The target, a Halobacterial output domain-containing protein from Halobacteria (possibly one domain of it): MTDPPDDEIVHRTLETDREQPVVQIAEVVAELEGKSHEQLTTTYEHLDHVLEYLFTTPPVPEAQVEITFSYEGYRITVEQDGSAQFVKT

The starting antibody Fv: VH: EVQLVESGGGVVQPGGSLRLSCAASGFTFDDYLMSWIRQAPGKGLEWVSGIIIPIDAVYYRDSVKGRFTISRDNSRKTLYLQMNSLRAEDTAVYYCARSLDDDPVPPAFGYWGQGTTVTVSS VL: DIVMTQTPLSLPVTPGEPASISCRSNQDLSYYDGENLLEWYLQKPGQSPRLLIYKASNRASGVPDRFSGSGAGTDFTLRISRVEAEDVGVYYCMQSLHFNKTFGQGTKVDIK

Co-folded model of the target and the binder:
């Protein structure tokens, strides 16, 4: 069955070979909300650990794994290549 | 004494829906990976979906993406698998499993339920 | 998908003798921290799977020391030093390197 894409989906690409991925997510959310990212939760060790695992174990490009979670009022889906979708909830 | 008990299996026609439940006890529902793993009759084990608690990060095998939804209810200590648009290939015993310890990555499945049977037949 | 290939698929055994099961992956299972992300499970007849070995060589709690795991990279072995009657069942390897976990086909161990 089909998914629910609409014009609310914001697409960004996260850097998979660099610093804490939650900081990158916070920067995107702050941009979307018109806030400083220092106003958001950027220390999230469990989520950092999971995203680092996702990015550092890329087996085959054609079988892209994605994970979906909630962060600061957004539902976020991140793929192994760093592609990310942000949907305000 | 960690305990996982699955329920909600049954017989359904192709295109139908079922919701599986996994009642958890003996641990707090706070820092574990949980998954659904299935086994078709006479076949091997196949991982279906996972959720990383407490962040509720979810992920799925490709063949069920868009059709199955993993979720949990912390107050009821219950894991769910909502299965929509069911196909004959989804016929299996479905097991609920939890990671060995509270390190969510990488997961070894240290605890398993007894399974619940889903049969999709026309 | 990471493909896990077990050999043999059927292994008749005599109690008291050693047994070995091979698991081969089509990709290197080493993680950047040096661990090999390979697990072994046993499913006894009529039962749910039980974890035996995690990260290639670590025995899970309560698993008898006659079970041992070894290997690295793409080639892994489960050994039973002296098979007992209660060891019958189907043994599965699983890779946990990828989020999409994949199992081997299973090795059925049964008494001759």
């Amino acid at each position: 069955m089909t998914d629910p894409p609409d014009d609310e989906i914001v697409h960004r690409t996260l850097e998979t070979d660099r610093e804490q991925p939650v900081v990158q997510i916070a920067e995107v959310v702050a941009e979307l909300e018109g806030k400083s990212h220092e106003q958001l939760t950027t220390t999230y060790e469990h989520l950092d650990h999971v995203l680092e695992y996702l990015f550092t174990t890329p087996p085959v490009p054609e079988a892209q794994v994605e994970i979906t979670f909630s962060y600061e009022g957004y539902r976020i889906t991140v793929e192994q290549d760093g592609s990310a979708q942000f949907v305000k909830t | 004494e960690v305990q996982l008990v699955e329920s909600g299996g049954g017989v359904v026609q192709p295109g139908g829906s079922l919701r599986l439940s996994c009642a958890a006890s003996g641990f707090t529902f706070d820092d574990y990976l949980m998954s659904w793993i299935r086994q078709a009759p006479g076949k091997g084990l196949e991982w279906v979906s996972g959720i990383i608690i407490p962040i509720d990060a979810v992920y799925y095998r490709d063949s069920v993406k868009g059709r199955f939804t993993i979720s949990r209810d912390n107050s009821r200590k219950t894991l769910y698998l909502q299965m929509n648009s069911l196909r004959a290939e989804d016929t299996a015993v479905y097991y609920c499993a939890r990671s060995l310890d509270d390190d969510p990555v990488p997961p070894a499945f240290g605890y398993w339920g007894q399974g619940t049977t889903v049969t999709v037949s026309s | 998908d990471i493909v896990m290939t077990q050999t043999p698929l059927s292994l008749p055994v005599t109690p008291g003798e050693p047994a070995s099961i091979s698991c081969r992956s089509n990709q290197d299972l080493s993680y950047y921290d040096g661990e090999n992300l390979l697990e072994w499970y046993l499913q006894k007849p009529g039962q749910s799977p039980r974890l035996l070995i995690y990260k290639a060589s670590n025995r899970a709690s309560g698993v008898p020391d006659r079970f041992s795991g070894s290997g690295a990279g793409t080639d892994f072995t489960l050994r039973i030093s002296r098979v007992e009657a209660e060891d019958v069942g189907v043994y599965y390897c699983m890779q946990s390197l990828h989020f999409n976990k994949t199992f081997g086909q299973g090795t059925k161990v049964d008494i001759k």

The site spanned a helical patch around target V50 and Y53, a loop from T57 to V65, and a strand from E66 to F69. The heavy chain met the helix and paired backbones with the strand, while the light chain reached Y53 and the loop. Numbering is sequential along each chain, and residues without a chain label belong to the target. All structures and binding effects described here were computed, not measured.

## Step 1: Around Y53

Heavy-chain D103S was combined with light-chain Y31T/S96N/K101F. The aspartate had grazed H49, the tyrosine had rested on Y53 and T57, and the serine and lysine had hydrogen-bonded to Y53. Predicted affinity fell sharply. No reliable pose emerged, perhaps because so much around Y53 changed at once.

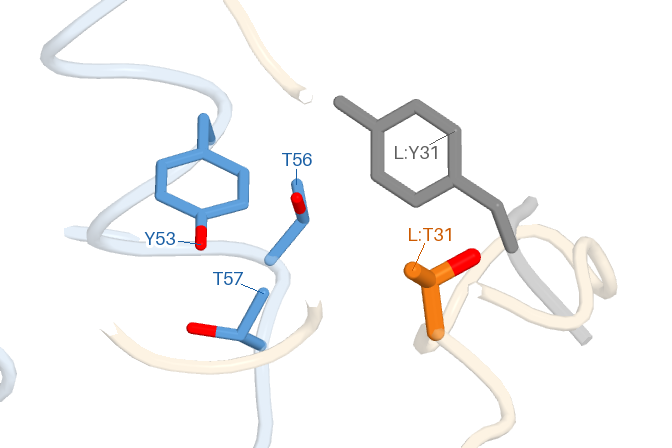
Light-chain Y31T beside Y53, T56 and T57, with the old side chain gray, the new one orange and target residues blue. Throughout, dashed lines are the polar contacts of just the one model drawn; the text follows the consensus of the predictions, so the two can differ.

## Step 2: Strand and loop

Heavy-chain V58L altered the backbone partner of T68, and light-chain Y31A/L97A shortened two side chains lying against T57. The variant was a poorer predicted binder. The new leucine lost both pairing and packing with T68, and the alanines kept only a backbone bond from light-chain A97 to T57. Either loss could explain the result.

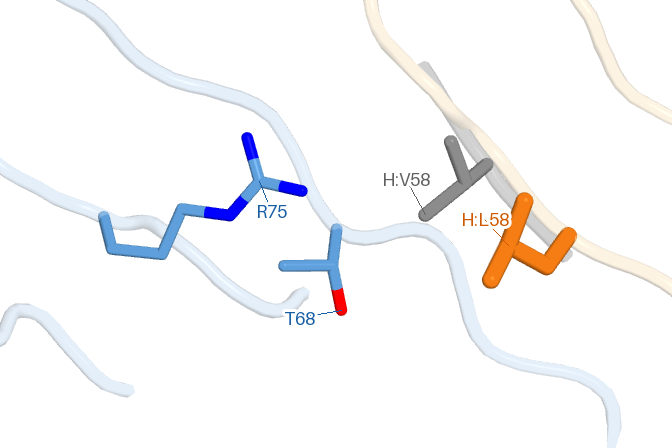
Heavy-chain V58L beside T68 and R75.

## Step 3: Across the site

Heavy-chain D31P/Y59L/P106I replaced residues touching H46, I67 and Y53, respectively, and light-chain Y32W replaced one skimming T56. Predicted affinity fell. Packing replaced the hydrogen bond to H46, and heavy-chain L59 met V65 instead of I67. Heavy-chain V58 also stopped packing against T68, suggesting a looser hold on the strand.

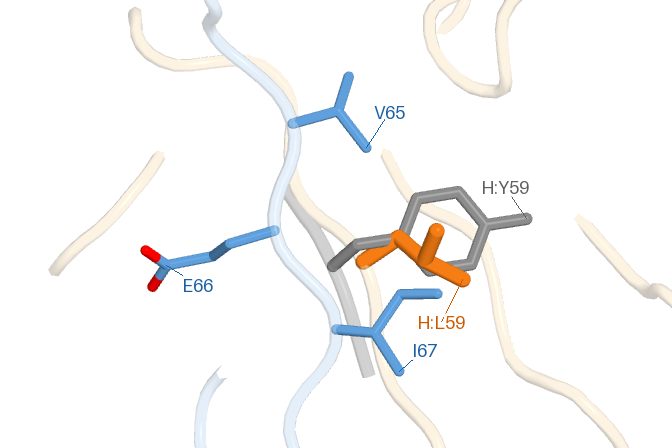
Heavy-chain Y59L beside V65, E66 and I67.

## Step 4: Heavy-chain 52 and 59

Heavy-chain I52L/Y59R changed the side chains resting on V50 and I67. The pair was predicted to be very damaging. The complex could not be modelled with confidence; a charge beside nonpolar I67, or different branching against V50, may have fitted badly.

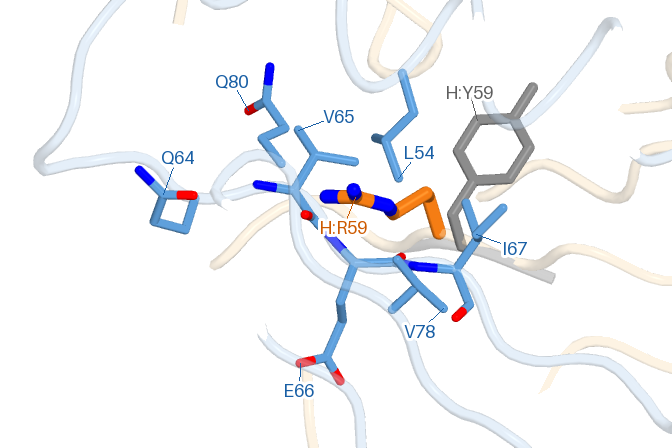
Heavy-chain Y59R laid onto the parent's pose, near V65, E66 and I67.

## Step 5: Partners of I67 and Y53

Heavy-chain Y59L returned with light-chain S96R, replacing the tyrosine on I67 and a serine with a backbone hydrogen bond to Y53. This variant was predicted to bind far worse. Without a dependable pose, lost aromatic surface and crowding by arginine remained only possible causes.

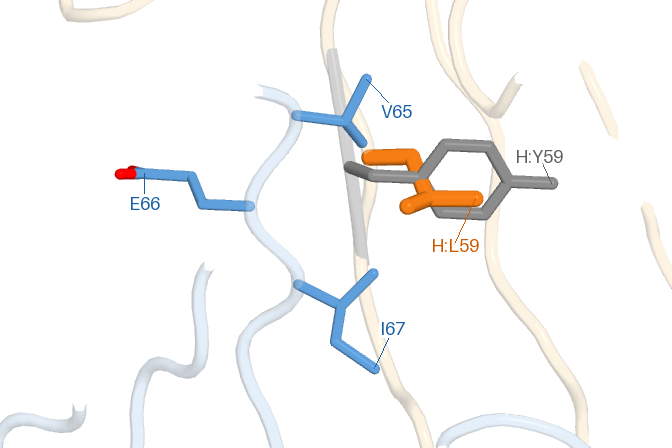
Heavy-chain Y59L laid onto the parent's pose, near V65, E66 and I67.

## Step 6: Three binder loops

Heavy-chain D56S/A57L/P107K changed residues that had only brushed the strand or Y53, while light-chain L97I changed one that had packed against and bonded to T57. Predicted affinity dropped steeply. No trustworthy pose was available to show which replacement mattered.

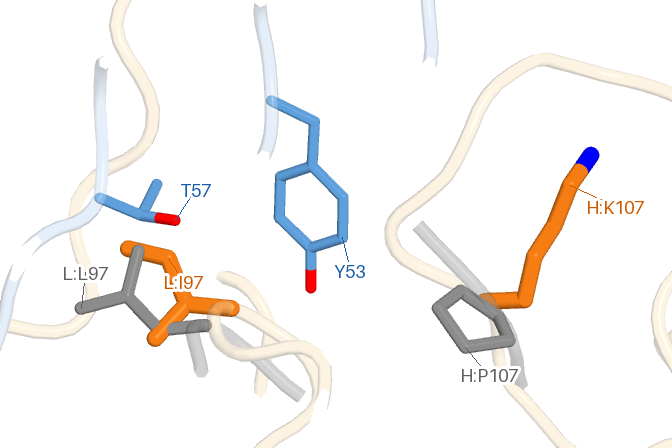
Light-chain L97I and heavy-chain P107K laid onto the parent's pose, near Y53 and T57.

## Step 7: Nonpolar replacements

Heavy-chain D31I/I52L altered partners of H46 and V50, and light-chain Y31F/L97I altered partners of Y53 and T57. The result was a much poorer predicted binder. Its placement was uncertain, leaving the cause open, although three of the replacements looked chemically mild.

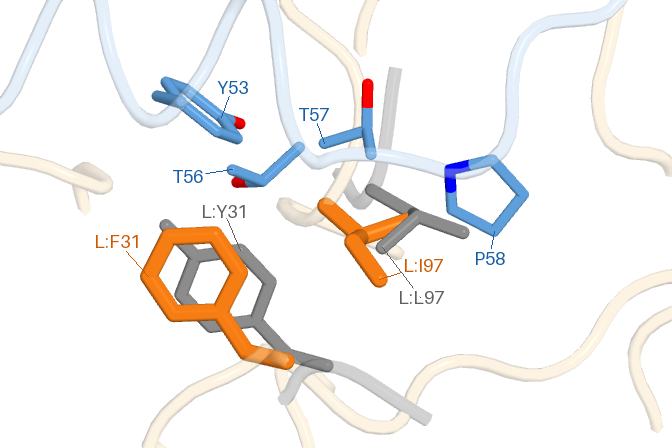
Light-chain Y31F/L97I beside Y53, T56, T57 and P58.

## Step 8: Light-chain 97 and 98

Light-chain L97E/H98F replaced the leucine on T57 and the histidine on P59 and V65. It was predicted to be highly damaging. No convincing pose formed, possibly because glutamate is costly to shield from water where leucine had packed.

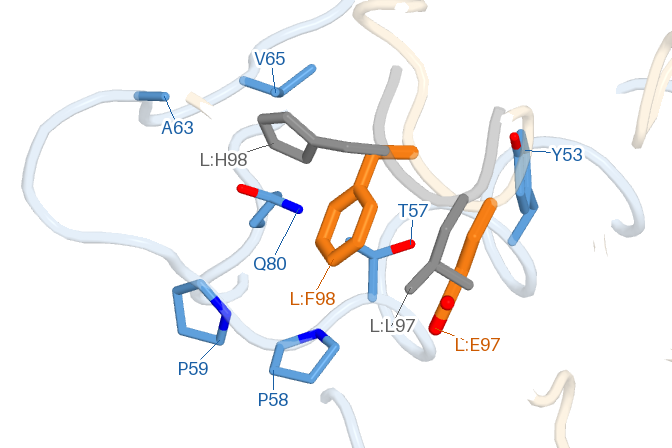
Light-chain L97E/H98F beside T57, P58, P59 and V65.

## Step 9: The CDR-H3 aspartates

Still on the starting design, heavy-chain D101Y/D102T/D103E was joined by light-chain K101P. Of the aspartates, only the last had even grazed the target, at H49; the lysine had hydrogen-bonded to Y53. Predicted affinity rose, and this became the parent sequence. None of the new residues made a steady contact. Light-chain H98 gained V60, while heavy-chain D31 lost its bond to H46, so the contacts did not clearly explain the gain. Reduced charge or altered loop shape may have contributed.

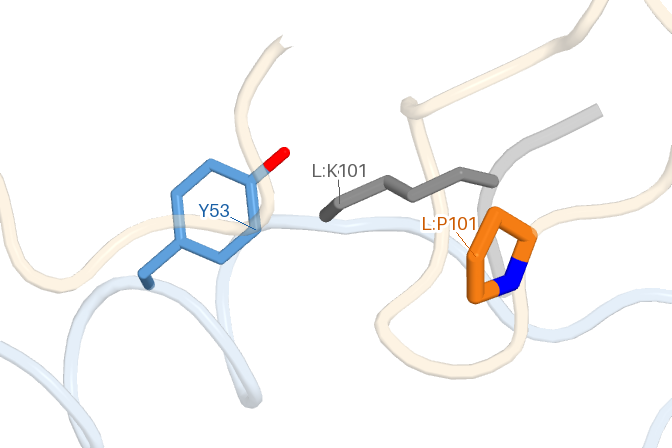
Light-chain K101P beside Y53.

## Step 10: Heavy-chain 58, light-chain 30

Heavy-chain V58E replaced the valine on T68, and light-chain S30L replaced a serine with no lasting target contact. The variant was predicted to bind worse. Glutamate kept the backbone pairing but lost the packing against T68, and leucine found no partner. Light-chain L97 also lost a backbone bond to Y53, which may have added to the cost.

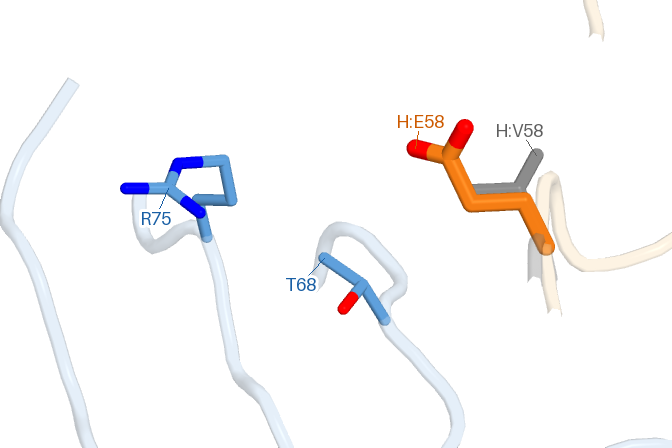
Heavy-chain V58E beside T68 and R75.

## Step 11: Heavy-chain 58, light-chain 35

Heavy-chain V58E, opposite T68, was next paired with light-chain E35D, at a position making no steady contact. Predicted affinity fell. Heavy-chain E58 and D56 both formed salt bridges with R75, but these apparently did not offset losses that included the T68 packing and the bond from light-chain L97 to Y53.

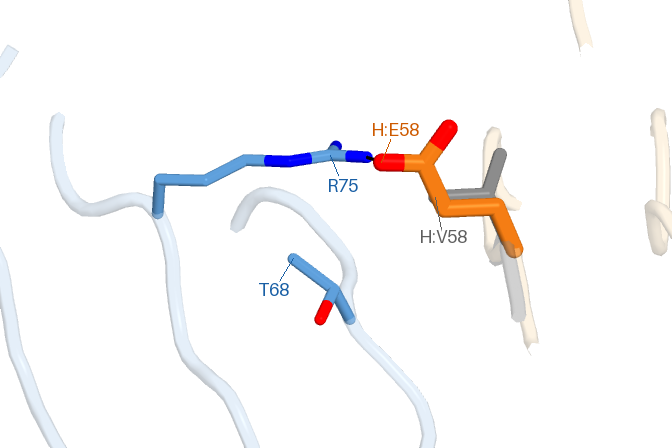
Heavy-chain V58E with T68 and R75.

## Step 12: Heavy-chain 58, light-chain 98

Heavy-chain V58E came with light-chain H98S, replacing the valine on T68 and a histidine then lying on V60 and V65. This was a poorer predicted binder. The R75 salt bridges formed, and the serine made a backbone bond to Y53 as light-chain L97 lost its own. Packing against T68 was again absent, a plausible contributor.

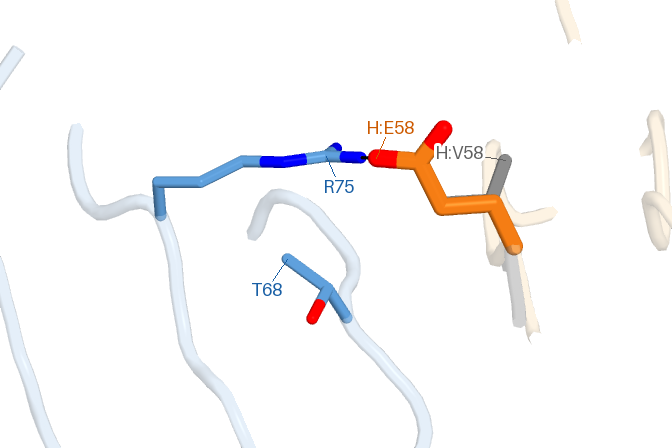
Heavy-chain V58E near T68 and R75.

## Step 13: Heavy-chain 58 and 107, light-chain 32

Heavy-chain V58E/P107N was combined with light-chain Y32S. The valine had rested on T68 and the tyrosine on T56, while the proline had no stable contact. The variant was predicted to bind better and became the parent sequence. Here glutamate kept both pairing and packing with T68 while joining heavy-chain D56 on R75. Neither the asparagine nor the serine held a contact, but they may have let the Fv settle so that the salt bridges added to the packing.

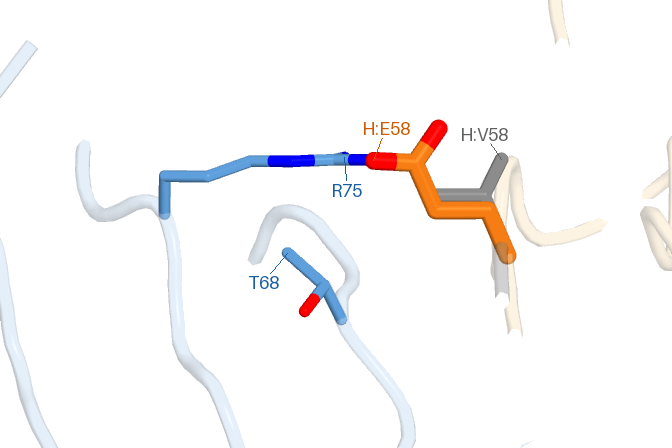
Heavy-chain V58E alongside T68 and R75.

## Step 14: Partners of strand, helix and loop

Heavy-chain E58V/P106G changed the glutamate on T68 and R75 and a proline on Y53. Light-chain L97I/H98T changed residues engaging Y53 and T57 through P59. Predicted affinity fell greatly. Valine held T68, but the R75 salt bridges vanished, glycine left Y53, and the light-chain pair merely skimmed the loop. The damage was probably spread across the site.

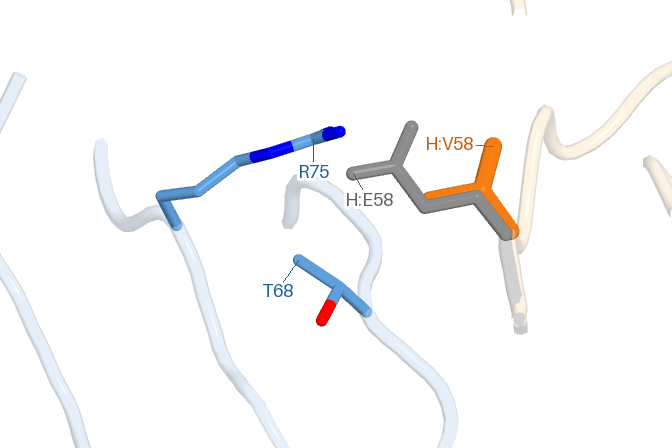
Heavy-chain E58V beside T68 and R75.

## Step 15: Heavy-chain 52 and 58

Heavy-chain I52R/E58D replaced the isoleucine on V50 and the glutamate spanning T68 and R75. The variant was predicted to bind far worse. No credible pose remained; arginine may have suited nonpolar V50 poorly, and aspartate may have been too short to reach R75.

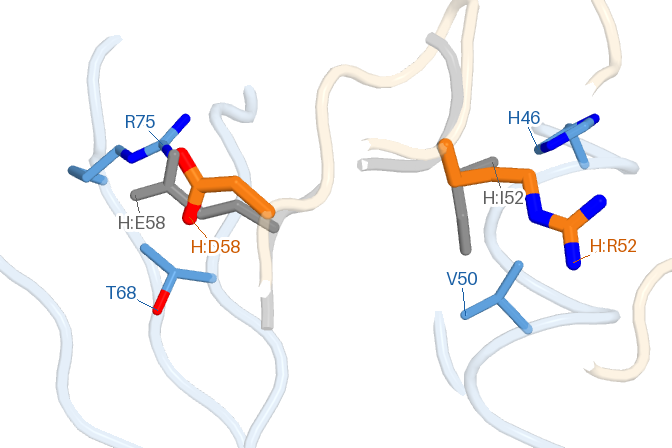
Heavy-chain I52R/E58D with H46, V50, T68 and R75.

## Step 16: Light-chain 31 and 98

Light-chain Y31P/H98S replaced a tyrosine on Y53 and a histidine that had lain against P58 and P59 and bonded to the P58 backbone. The pair was predicted to be advantageous, giving a new parent sequence. Proline made no steady contact, and serine only brushed P58 and V65. However, light-chain L97 gained packing against P58 and heavy-chain K65 formed a salt bridge with E66, so the smaller residues may have helped others fit.

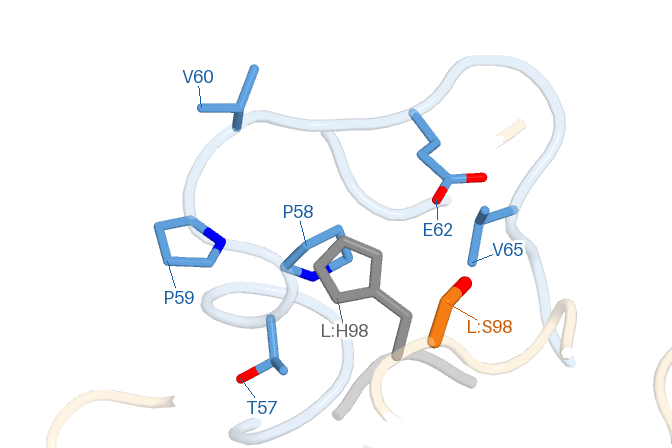
Light-chain H98S beside P58, P59 and V65.

## Step 17: Heavy-chain 54, light-chain 98

Heavy-chain P54R and light-chain S98G changed residues in faint contact, the former with H46 and the latter with P58 and V65. Predicted affinity fell. Arginine lay against H46, but heavy-chain V105 lost H49 and light-chain L97 lost P58. Removing proline and adding glycine may have loosened both binder loops.

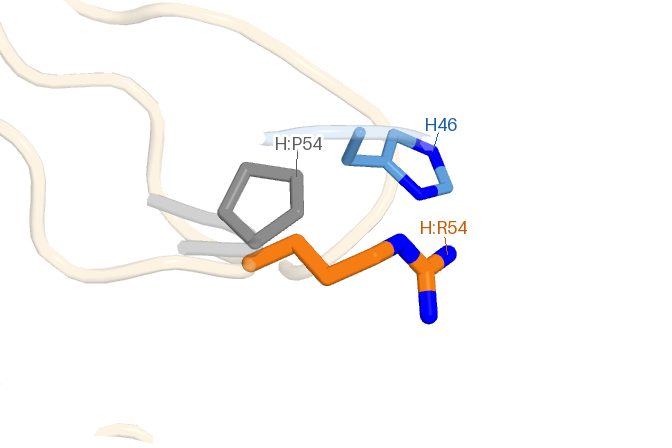
Heavy-chain P54R beside H46.

## Step 18: Heavy-chain 58 and the light-chain loops

Heavy-chain E58I replaced the partner of T68 and R75. Light-chain Q27M/L97H/N100H replaced a glutamine on P58 and V60, a leucine on T57 and P58, and an asparagine grazing V65. The result was a far poorer predicted binder. Isoleucine retained T68 and light-chain H100 packed against V65, but losing the R75 salt bridges and the contacts with V60 and T57 probably outweighed this.

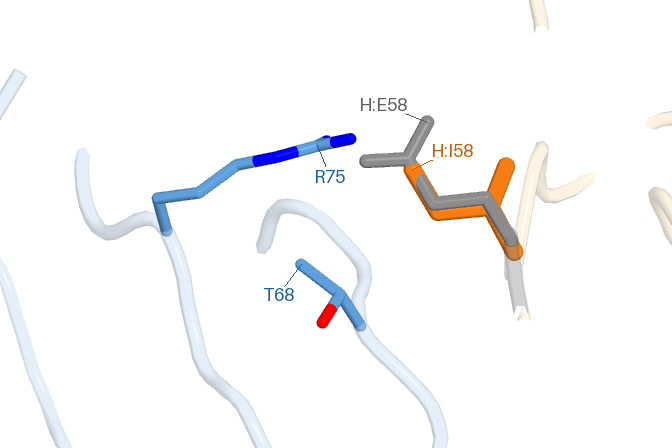
Heavy-chain E58I beside T68 and R75.

## The resulting design

The best design came from step 16: VH: EVQLVESGGGVVQPGGSLRLSCAASGFTFDDYLMSWIRQAPGKGLEWVSGIIIPIDAEYYRDSVKGRFTISRDNSRKTLYLQMNSLRAEDTAVYYCARSLYTEPVPNAFGYWGQGTTVTVSS VL: DIVMTQTPLSLPVTPGEPASISCRSNQDLSPSDGENLLEWYLQKPGQSPRLLIYKASNRASGVPDRFSGSGAGTDFTLRISRVEAEDVGVYYCMQSLSFNPTFGQGTKVDIK

It carried heavy-chain V58E/D101Y/D102T/D103E/P107N and light-chain Y31P/Y32S/H98S/K101P. It was predicted to bind far better than the start, with a confidently modelled interface.

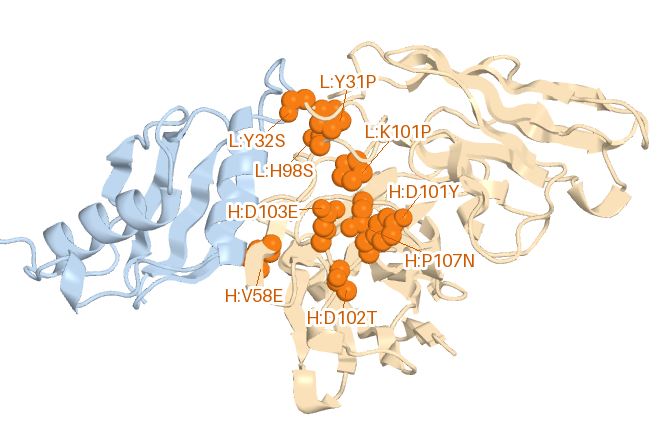
The final complex, with the target pale blue, the binder pale orange and side chains that differ from the start as orange spheres.

## What the predictions favor

No replacement was tested alone, so these preferences are inferences. Along the strand, the predictions favored glutamate at heavy-chain 58, sharing R75 with heavy-chain D56, but only in a setting where it also packed against T68. Beside it, they favored aromatic heavy-chain Y59 on I67 and positive heavy-chain K65 opposite E66.

The helical patch was covered by nonpolar side chains: heavy-chain I52, I55, P104, V105 and P106, with light-chain F99 reaching across V50, Y53, L54 and I67. At the loop, the predictions favored leucine at light-chain 97 against T57 and P58, and polar light-chain Q27 bonding to the V60 backbone. Light-chain 31, 32 and 98 did not need aromatic rings.

Every variant that replaced heavy-chain I52, Y59 or P106, or light-chain S96 or L97, was predicted to bind worse, including those swapping leucine and isoleucine. The predictions therefore favor keeping those residues, avoiding charged replacements at the nonpolar contacts with V50 and I67, and adding salt bridges only where the existing packing survives.